# A helical minibinder against a Dehalococcoidia peptidase A2 domain

An arginine, long and positively charged, marks one strand of the surface considered here, among neighbours that include prolines, isoleucines and an aspartate. The target is a peptidase A2 domain-containing protein from a Dehalococcoidia bacterium, and the binder is an 87-residue helical miniprotein. Every structure and outcome below was computed, and none was measured.

Target sequence: MDYKYSKRFDPPAPVVELSICAPLSNASTSSVALVDSGADITVVPEPIISRLRLRRVDSMSASGFGKGVIEATVYSAILGVEGILNPKIYRILSWNEDYALIGRDLLNKLIAVLNGPNEELGLREV

Starting binder: SSKVFKQAMKILSKIGKKVKGLSKVKGKEKKLAEKYADEIEQLIWEVNTLKRKRKKELSKEEIKELKKLIASAKKDYLKQLDAWEAQ

Co-folded model of the target and the binder:
């Protein structure tokens, strides 16, 4: 499946729509998600946590949020990518940006092709 | 079909009530408890998704999936959850 890079970012960035669902209530939403192989774990915008009432399941030390090492809350969510990744449960973080990061927790289940010259992202589940 | 779905919801509701207590599991069993919590929430989500799809008629594949969920819930989860509560 091929996706155009988003020019919402400068330079343009590989994005897809991430489906996010609360496991127990089935409340769901979607977010633009940046493909980010530098992220260990998927991160979603904070308002999604409160809107879906995602359950807090742990805390962990996390870095890369511009403030060194922080104590981050871990949430439980069903994540999917339409036509690529079937919905499954993951342990995720949140942040104060208005887009998500798809980390290696999801990416390691995919073949991702970054075609920079054509500004296209290819995704396929193996 | 309707009876199997009703049975699954009953079992998963019982199991779902115990999920909160899994965060209290400490020590060497903590990772196993986290795995069970994730699997239980996944199962609850799957059953709720089937519920919204169609009330009256489930496909043969959906019935097979639901029977597997019921068997897994009864055999693996209730027994282990009860054991952890007894600690």
């Amino acid at each position: 499946m091929d996706y155009k890079y988003s020019k919402r970012f400068d330079p343009p960035a590989p994005v897809v729509e991430l489906s996010i669902c609360a496991p127990l209530s089935n409340a769901s939403t979607s977010s633009v998600a940046l493909v980010d192989s530098g992220a260990d774990i998927t991160v979603v915008p904070e308002p999604i946590i409160s809107r879906l009432r995602l359950r807090r399941v742990d805390s962990m030390s996390a870095s890369g949020f511009g403030k060194g090492v922080i104590e981050a809350t871990v949430y439980s969510a069903i994540l999917g990518v339409e036509g690529i990744l079937n919905p499954k449960i993951y342990r995720i973080l949140s942040w104060n940006e208005d887009y998500a990061l798809i980390g290696r927790d999801l990416l390691n289940k995919l073949i991702a092709v970054l075609n920079g010259p054509n500004e296209e992202l290819g995704l396929r589940e193996v | 079909s309707s009876k199997v779905f009703k049975q699954a919801m009953k079992i998963l509701s019982k199991i779902g009530k115990k999920v909160k207590g899994l965060s209290k599991v400490k020590g060497k069993e903590k990772k196993l408890a986290e795995k069970y919590a994730d699997e239980i929430e996944q199962l609850i989500w799957e059953v709720n998704t089937l519920k919204r799809k169609r009330k009256k008629e489930l496909s043969k594949e959906e019935i097979k999936e639901l029977k597997k969920l019921i068997a897994s819930a009864k055999k693996d989860y209730l027994k282990q959850l009860d054991a952890w509560e007894a600690q």

Each mutant was built on and compared with the best design so far, called the template. Substitutions always refer to the binder.

## Binder helix 2

The mutant p.Trp45Val ranked worse than the starting design. It traded a large aromatic ring in helix 2 for a small branched side chain, but neither design docked reliably, so no contact could explain the difference.

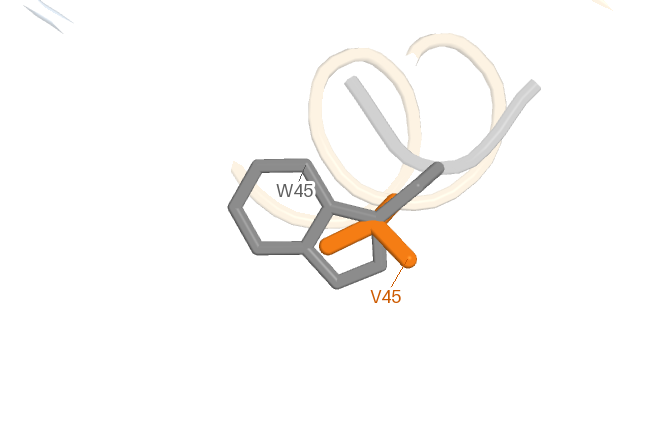
The p.Trp45Val site, old binder laid onto the new pose, with the old side chain gray and the new one orange; target residues, blue in close-ups, are too distant to be drawn. Throughout, dashed lines are the polar contacts of just the one model drawn; a bond that most other predictions lack is treated as absent in the text.

Next, p.Asp38Ser + p.Gln42Ile + p.Arg52Glu was predicted to diminish binding. These substitutions removed one charge, replaced an amide with hydrocarbon and reversed another charge along helix 2. Again there was no trustworthy pose to interpret.

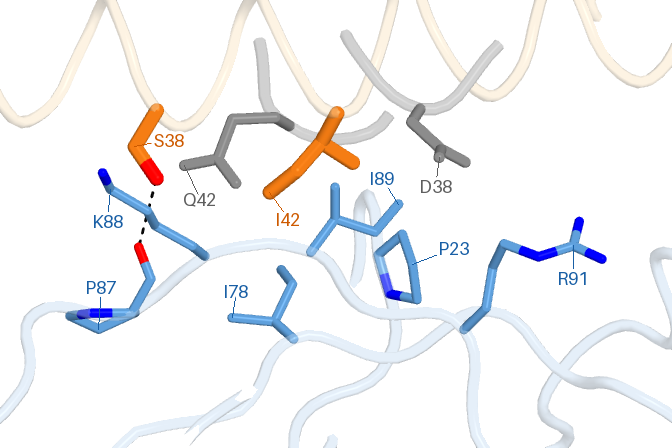
The p.Gln42Ile and p.Asp38Ser sites with target Pro23, Ile78, Pro87, Lys88, Ile89 and Arg91.

With p.Glu34Asp, the design ranked better and became the template. A credible complex appeared, in which binder Asp34 lay against target Arg91, formed a salt bridge with it and made a backbone hydrogen bond. The shorter side chain presumably placed its carboxylate more favorably, despite the like charge of target Asp58 nearby.

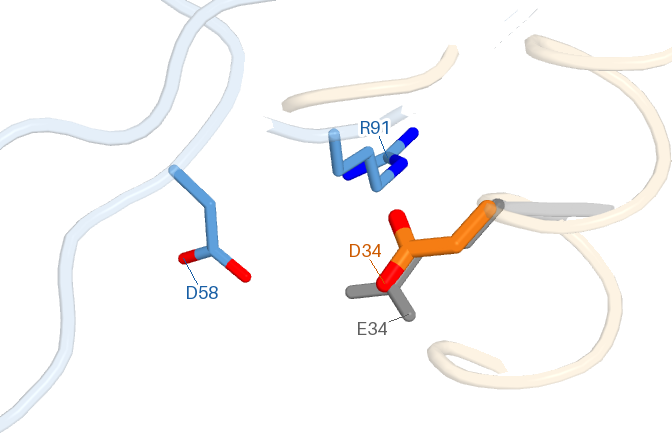
The p.Glu34Asp substitution with target Asp58 and Arg91.

The same shortening further along helix 2, p.Glu39Asp, left the ranking essentially unchanged and was not kept. Neither side chain touched the target consistently.

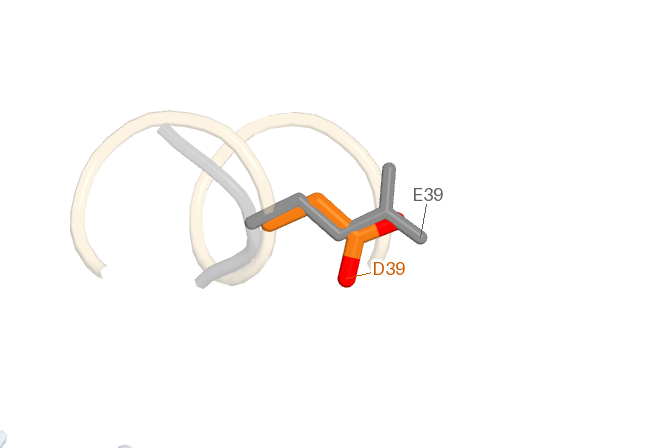
The p.Glu39Asp site, with no target residue close enough to draw.

The mutant p.Asp34Asn + p.Glu41Trp + p.Gln42Met ranked far worse, and the pose became unreliable. In the template, binder Glu41 had rested on target Pro23, paired with Arg55 and hydrogen-bonded to Ser76. Binder Gln42 had lain across target Lys88 and Ile89, bonding to the latter's backbone. Removing that amide and the charges at 34 and 41 probably stripped away the polar anchors, though their shares could not be separated.

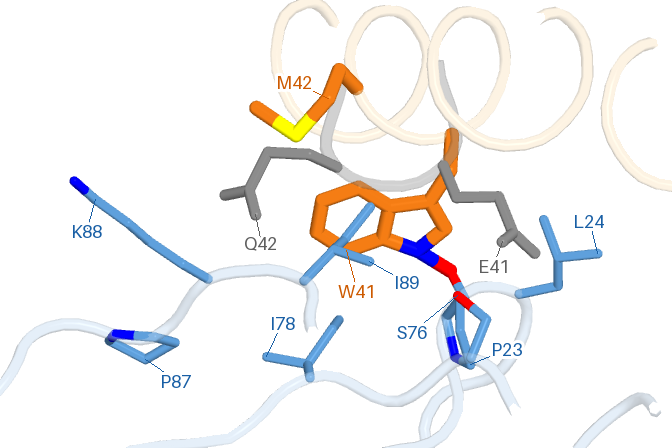
The p.Glu41Trp and p.Gln42Met sites with target residues including Pro23, Ser76, Lys88 and Ile89.

Predicted binding diminished with p.Asp38Glu + p.Glu41Asp + p.Trp45Phe, which also lacked a dependable pose. Binder Asp38 had touched target Ile89 and formed a salt bridge with Arg91, while binder Trp45 had covered target Cys21, Pro23, Ile78 and Pro87. All three substitutions preserved chemical class, suggesting that reach or size mattered at one or more of these positions.

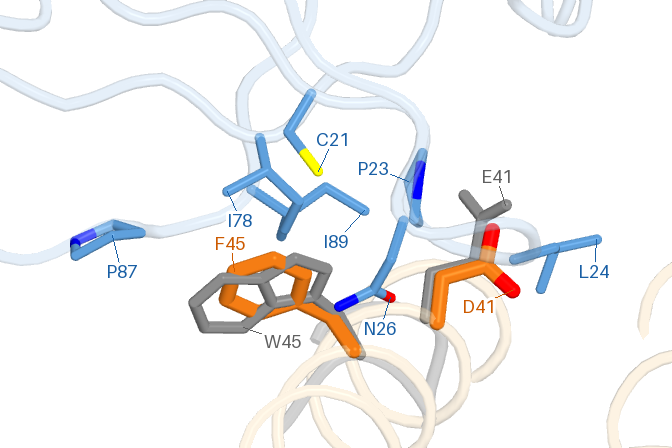
The p.Trp45Phe and p.Glu41Asp sites with target residues including Cys21, Pro23, Ile78 and Pro87.

The pair p.Asp38Glu + p.Gln42Asn ranked far worse. With the acid lengthened and the amide shortened, the binder no longer docked convincingly. Either change could have spoiled the fit along the target strand carrying Ile89 and Arg91.

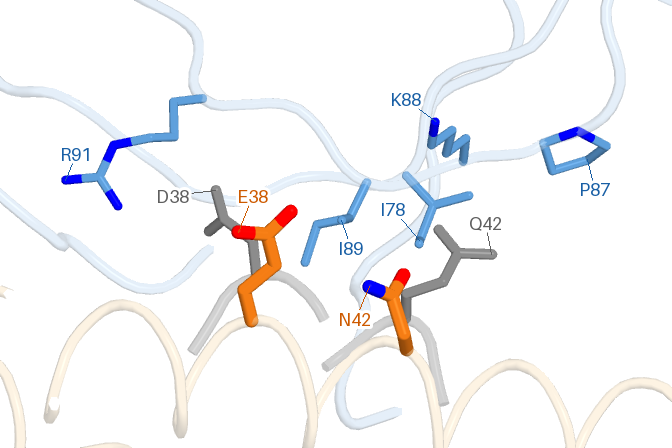
The p.Gln42Asn and p.Asp38Glu sites with target Ile78, Pro87, Lys88, Ile89 and Arg91.

## Helices 2 and 3 around target Leu24, Arg55 and Asp58

In helix 3, p.Lys79Phe + p.Glu85Lys was predicted to boost binding greatly, and both substitutions entered the template. Their own contacts did not explain this: neither position had engaged the target, Phe79 still did not, and Lys85 sat near the like charge of target Arg55. Elsewhere, binder Tyr77 now met target Leu24 and binder Lys74 bonded to its backbone, while binder Trp45 left target Cys21 and binder Lys30 approached target Arg91. The benefit may have come indirectly, through the seating of helix 3.

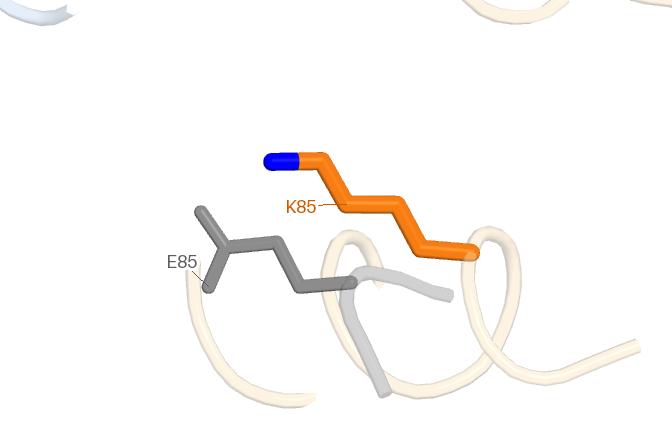
The p.Glu85Lys site, old binder laid onto the new pose, with no target residue close enough to draw.

A far worse ranking followed p.Asp38Glu + p.Glu41Asp + p.Lys74Glu, and confidence in the pose was lost. Besides altering the reach of the acids facing target Arg91 and Arg55, this mutant reversed the charge of binder Lys74. Glutamate cannot replace lysine as a hydrogen-bond donor, which plausibly cost the link to the target's Leu24 backbone.

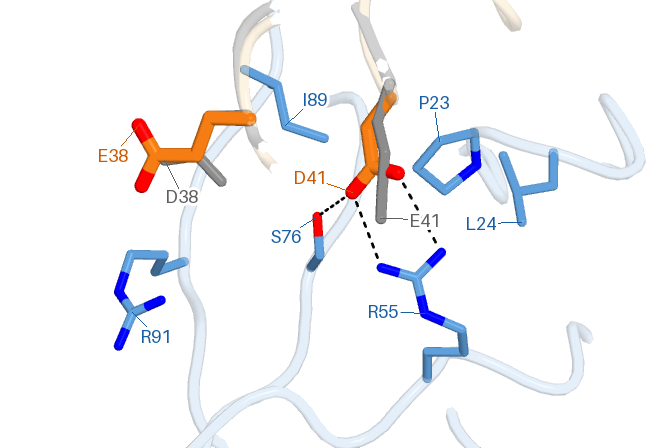
The p.Glu41Asp and p.Asp38Glu sites with target residues including Arg55, Ser76, Ile89 and Arg91.

The helix 2 mutant p.Lys30Glu + p.Asp34Glu + p.Asn48Val was predicted to diminish binding sharply. Binder position 30 lost its salt bridge to target Asp58, and Glu34 still touched target Arg91 but no longer paired with it. Binder Val48 met target Asn26, which Asn48 had only grazed, while binder Asp38 and Gln42 lost packing against target Arg91 and Ile89, respectively. Disrupted charge pairing seemed the likeliest cause.

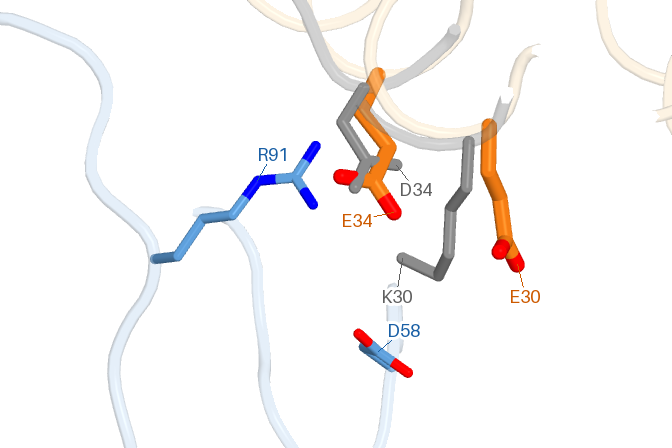
The p.Asp34Glu and p.Lys30Glu sites with target Asp58 and Arg91.

Spanning all three helices, p.Lys18Leu + p.Arg52Gln + p.Leu81Asp ranked better and was carried forward whole. Binder Leu81 had only brushed target Arg55, whereas Asp81 formed a salt bridge with it, and binder Leu78 now leaned on that arginine too. Position 18 stayed off the interface, and position 52 gave up a faint contact with target Asn26. The new ion pair was a plausible explanation, though it was never tested alone.

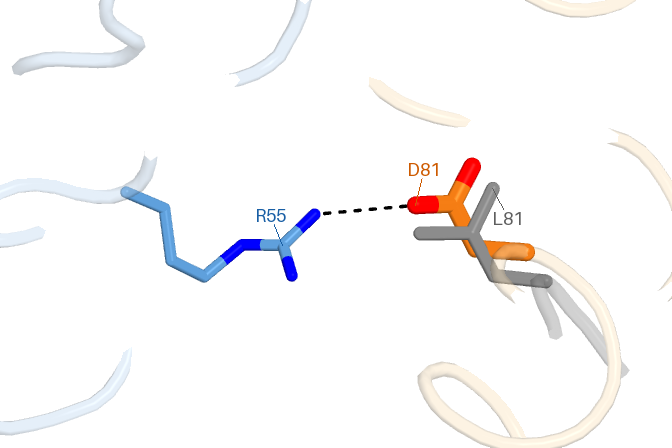
The p.Leu81Asp substitution with target Arg55.

The mutant p.Tyr77Thr + p.Leu78Gln ranked far worse. Binder Tyr77 and Leu78 had both packed against target Leu24, with Leu78 also reaching Arg55, and neither replacement kept a stable contact. Binder Glu41 also shifted from target Leu24 toward Ile89. Smaller or more polar side chains apparently left the leucine without its hydrophobic cover.

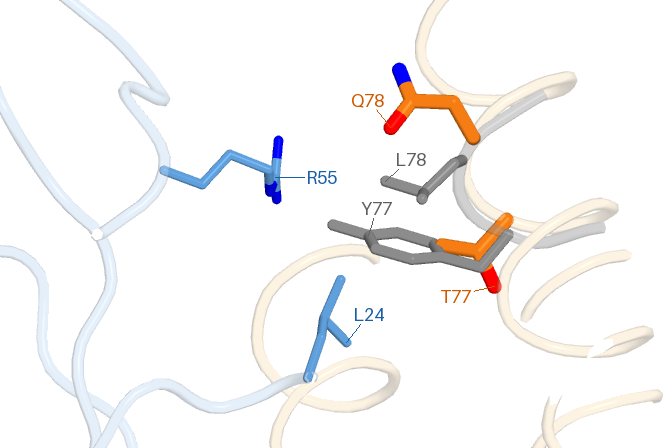
The p.Leu78Gln and p.Tyr77Thr sites with target Leu24 and Arg55.

## The target strand from Lys88 to Arg91

On its own, p.Gln42Ile was predicted to diminish binding greatly. Binder Ile42 packed against target Ile78 and Lys88, but lost the glutamine's contact with Ile89, including the backbone hydrogen bond. Binder Asp38 also lost its packing on target Arg91. Hydrophobic contact seemed a poor exchange for an amide able to satisfy the strand's backbone.

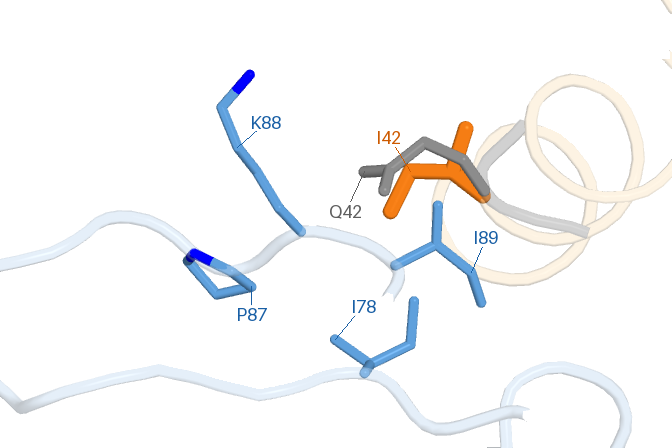
The p.Gln42Ile substitution with target Ile78, Pro87, Lys88 and Ile89.

The combination p.Asp38Ile + p.Glu41Val + p.Asn48Gln ranked far worse. Binder Ile38 and Val41 still touched the target, but the original salt bridges to Arg91 and Arg55 and the hydrogen bond to Ser76 were gone. Binder Gln48 bonded to target Asn26 and the Pro23 backbone, as binder Thr49 lost its bond to Asn26. Those additions, and a new pairing of binder Asp82 with target Arg55, apparently could not replace the two acids.

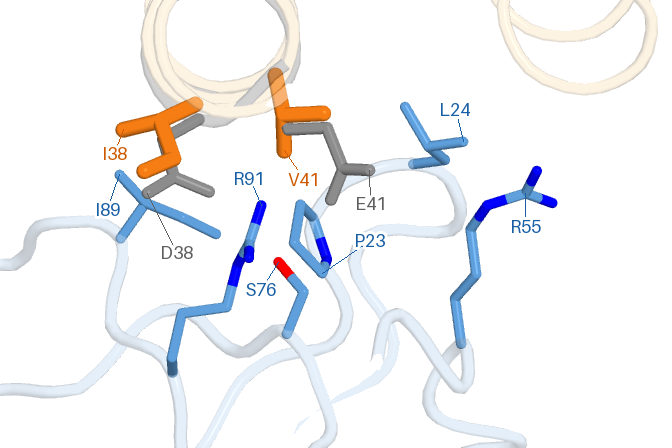
The p.Glu41Val and p.Asp38Ile sites with target residues including Pro23, Arg55, Ser76 and Arg91.

The single substitution p.Asp38Val ranked worse. Valine kept the packing against target Ile89 and Arg91 but could not form the salt bridge, which pointed to the value of the charge. Binder Glu41 picked up a pairing with Arg91 and binder Lys85 touched target Val57, while binder Asp34 stopped packing against Arg91.

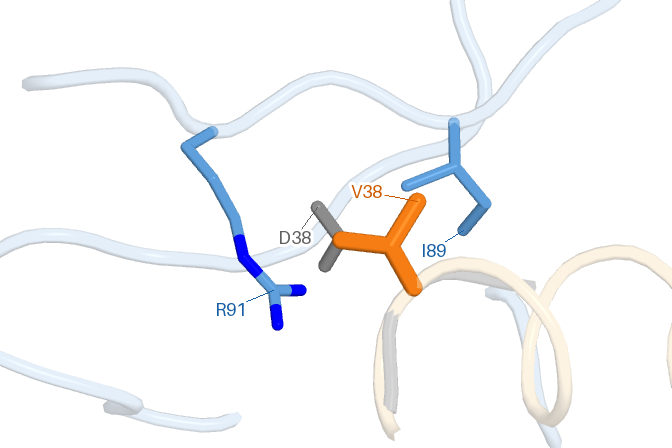
The p.Asp38Val substitution with target Ile89 and Arg91.

## Target Leu24, Asn26 and Arg55

For p.Asn48Asp + p.Lys74Arg + p.Lys85Ala, the prediction was diminished binding. Binder Arg74 preserved the lysine's contacts with target Leu24, binder Asp48 and Trp45 gained hydrogen bonds to target Asn26, and Ala85 removed a like charge near target Arg55. Binder Leu78 did lose its hold on Arg55, but the contacts offered no clear explanation overall.

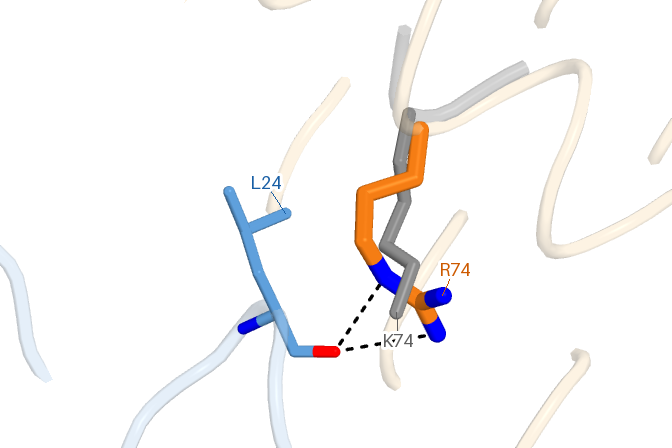
The p.Lys74Arg substitution with target Leu24.

The mutant p.Glu41Thr + p.Leu78Glu + p.Lys85Tyr ranked far worse. Binder Thr41 retained contact with target Leu24 but not with Pro23, Arg55 or Ser76, and binder Glu78 only skimmed Leu24. Binder Tyr85 bonded to the backbone of target Val57, seemingly too little to offset the lost acid at 41 and hydrophobic packing at 78.

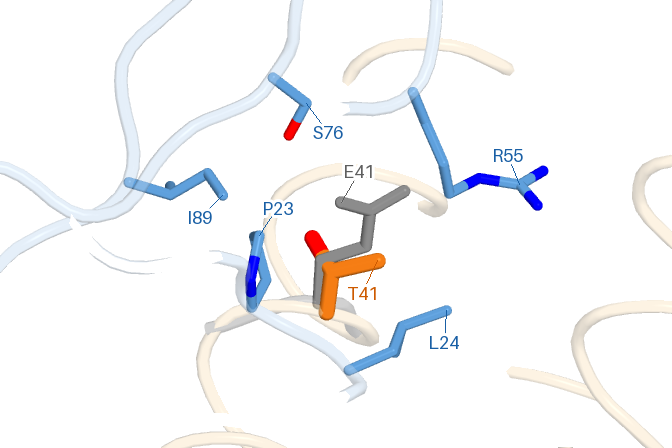
The p.Glu41Thr substitution with target Pro23, Leu24, Arg55, Ser76 and Ile89.

## The assembled interface

The best design carried p.Lys18Leu + p.Glu34Asp + p.Arg52Gln + p.Lys79Phe + p.Leu81Asp + p.Glu85Lys. It ranked far better than the start, with a confidently predicted interface.

Final binder: SSKVFKQAMKILSKIGKLVKGLSKVKGKEKKLADKYADEIEQLIWEVNTLKQKRKKELSKEEIKELKKLIASAKKDYLFQDDAWKAQ

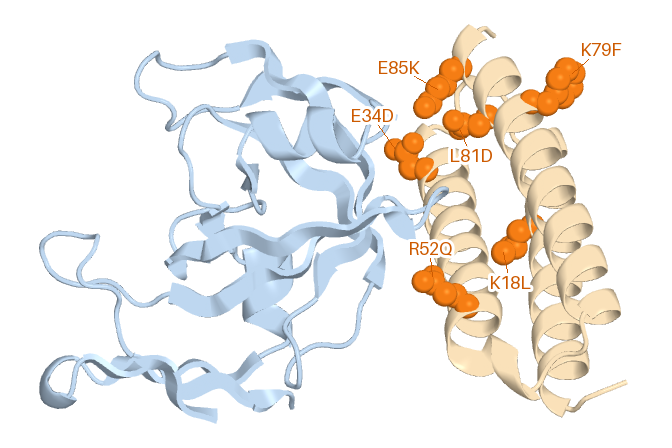
The whole final complex, target pale blue and binder pale orange, with side chains that differ from the start as orange spheres.

The predictions favored acids of the proper length opposite the target's arginines: binder Asp34 and Asp38 at Arg91, and Glu41 and Asp81 at Arg55. They also favored binder Gln42 bonding to the target's Ile89 backbone. Single substitutions supported positions 34, 38 and 42; the other interface assignments rested mainly on combined mutants and modelled contacts.

The nonpolar surface appeared to want bulk, with binder Trp45 over target Pro23, Ile78 and Pro87, and binder Ile44, Tyr77 and Leu78 around target Leu24. At the margins, binder Lys74 bonded to the Leu24 backbone, Lys30 paired with target Asp58, and Asn48 and Thr49 met target Asn26.

The predictions argued against hydrophobic replacements at binder positions 38, 41 and 42, against swapping aspartate and glutamate at 34, 38 or 41 in this design, and against smaller or more polar residues at 45, 77 and 78. Extra hydrogen bonds at the rim did not rescue mutants that gave up the central contacts.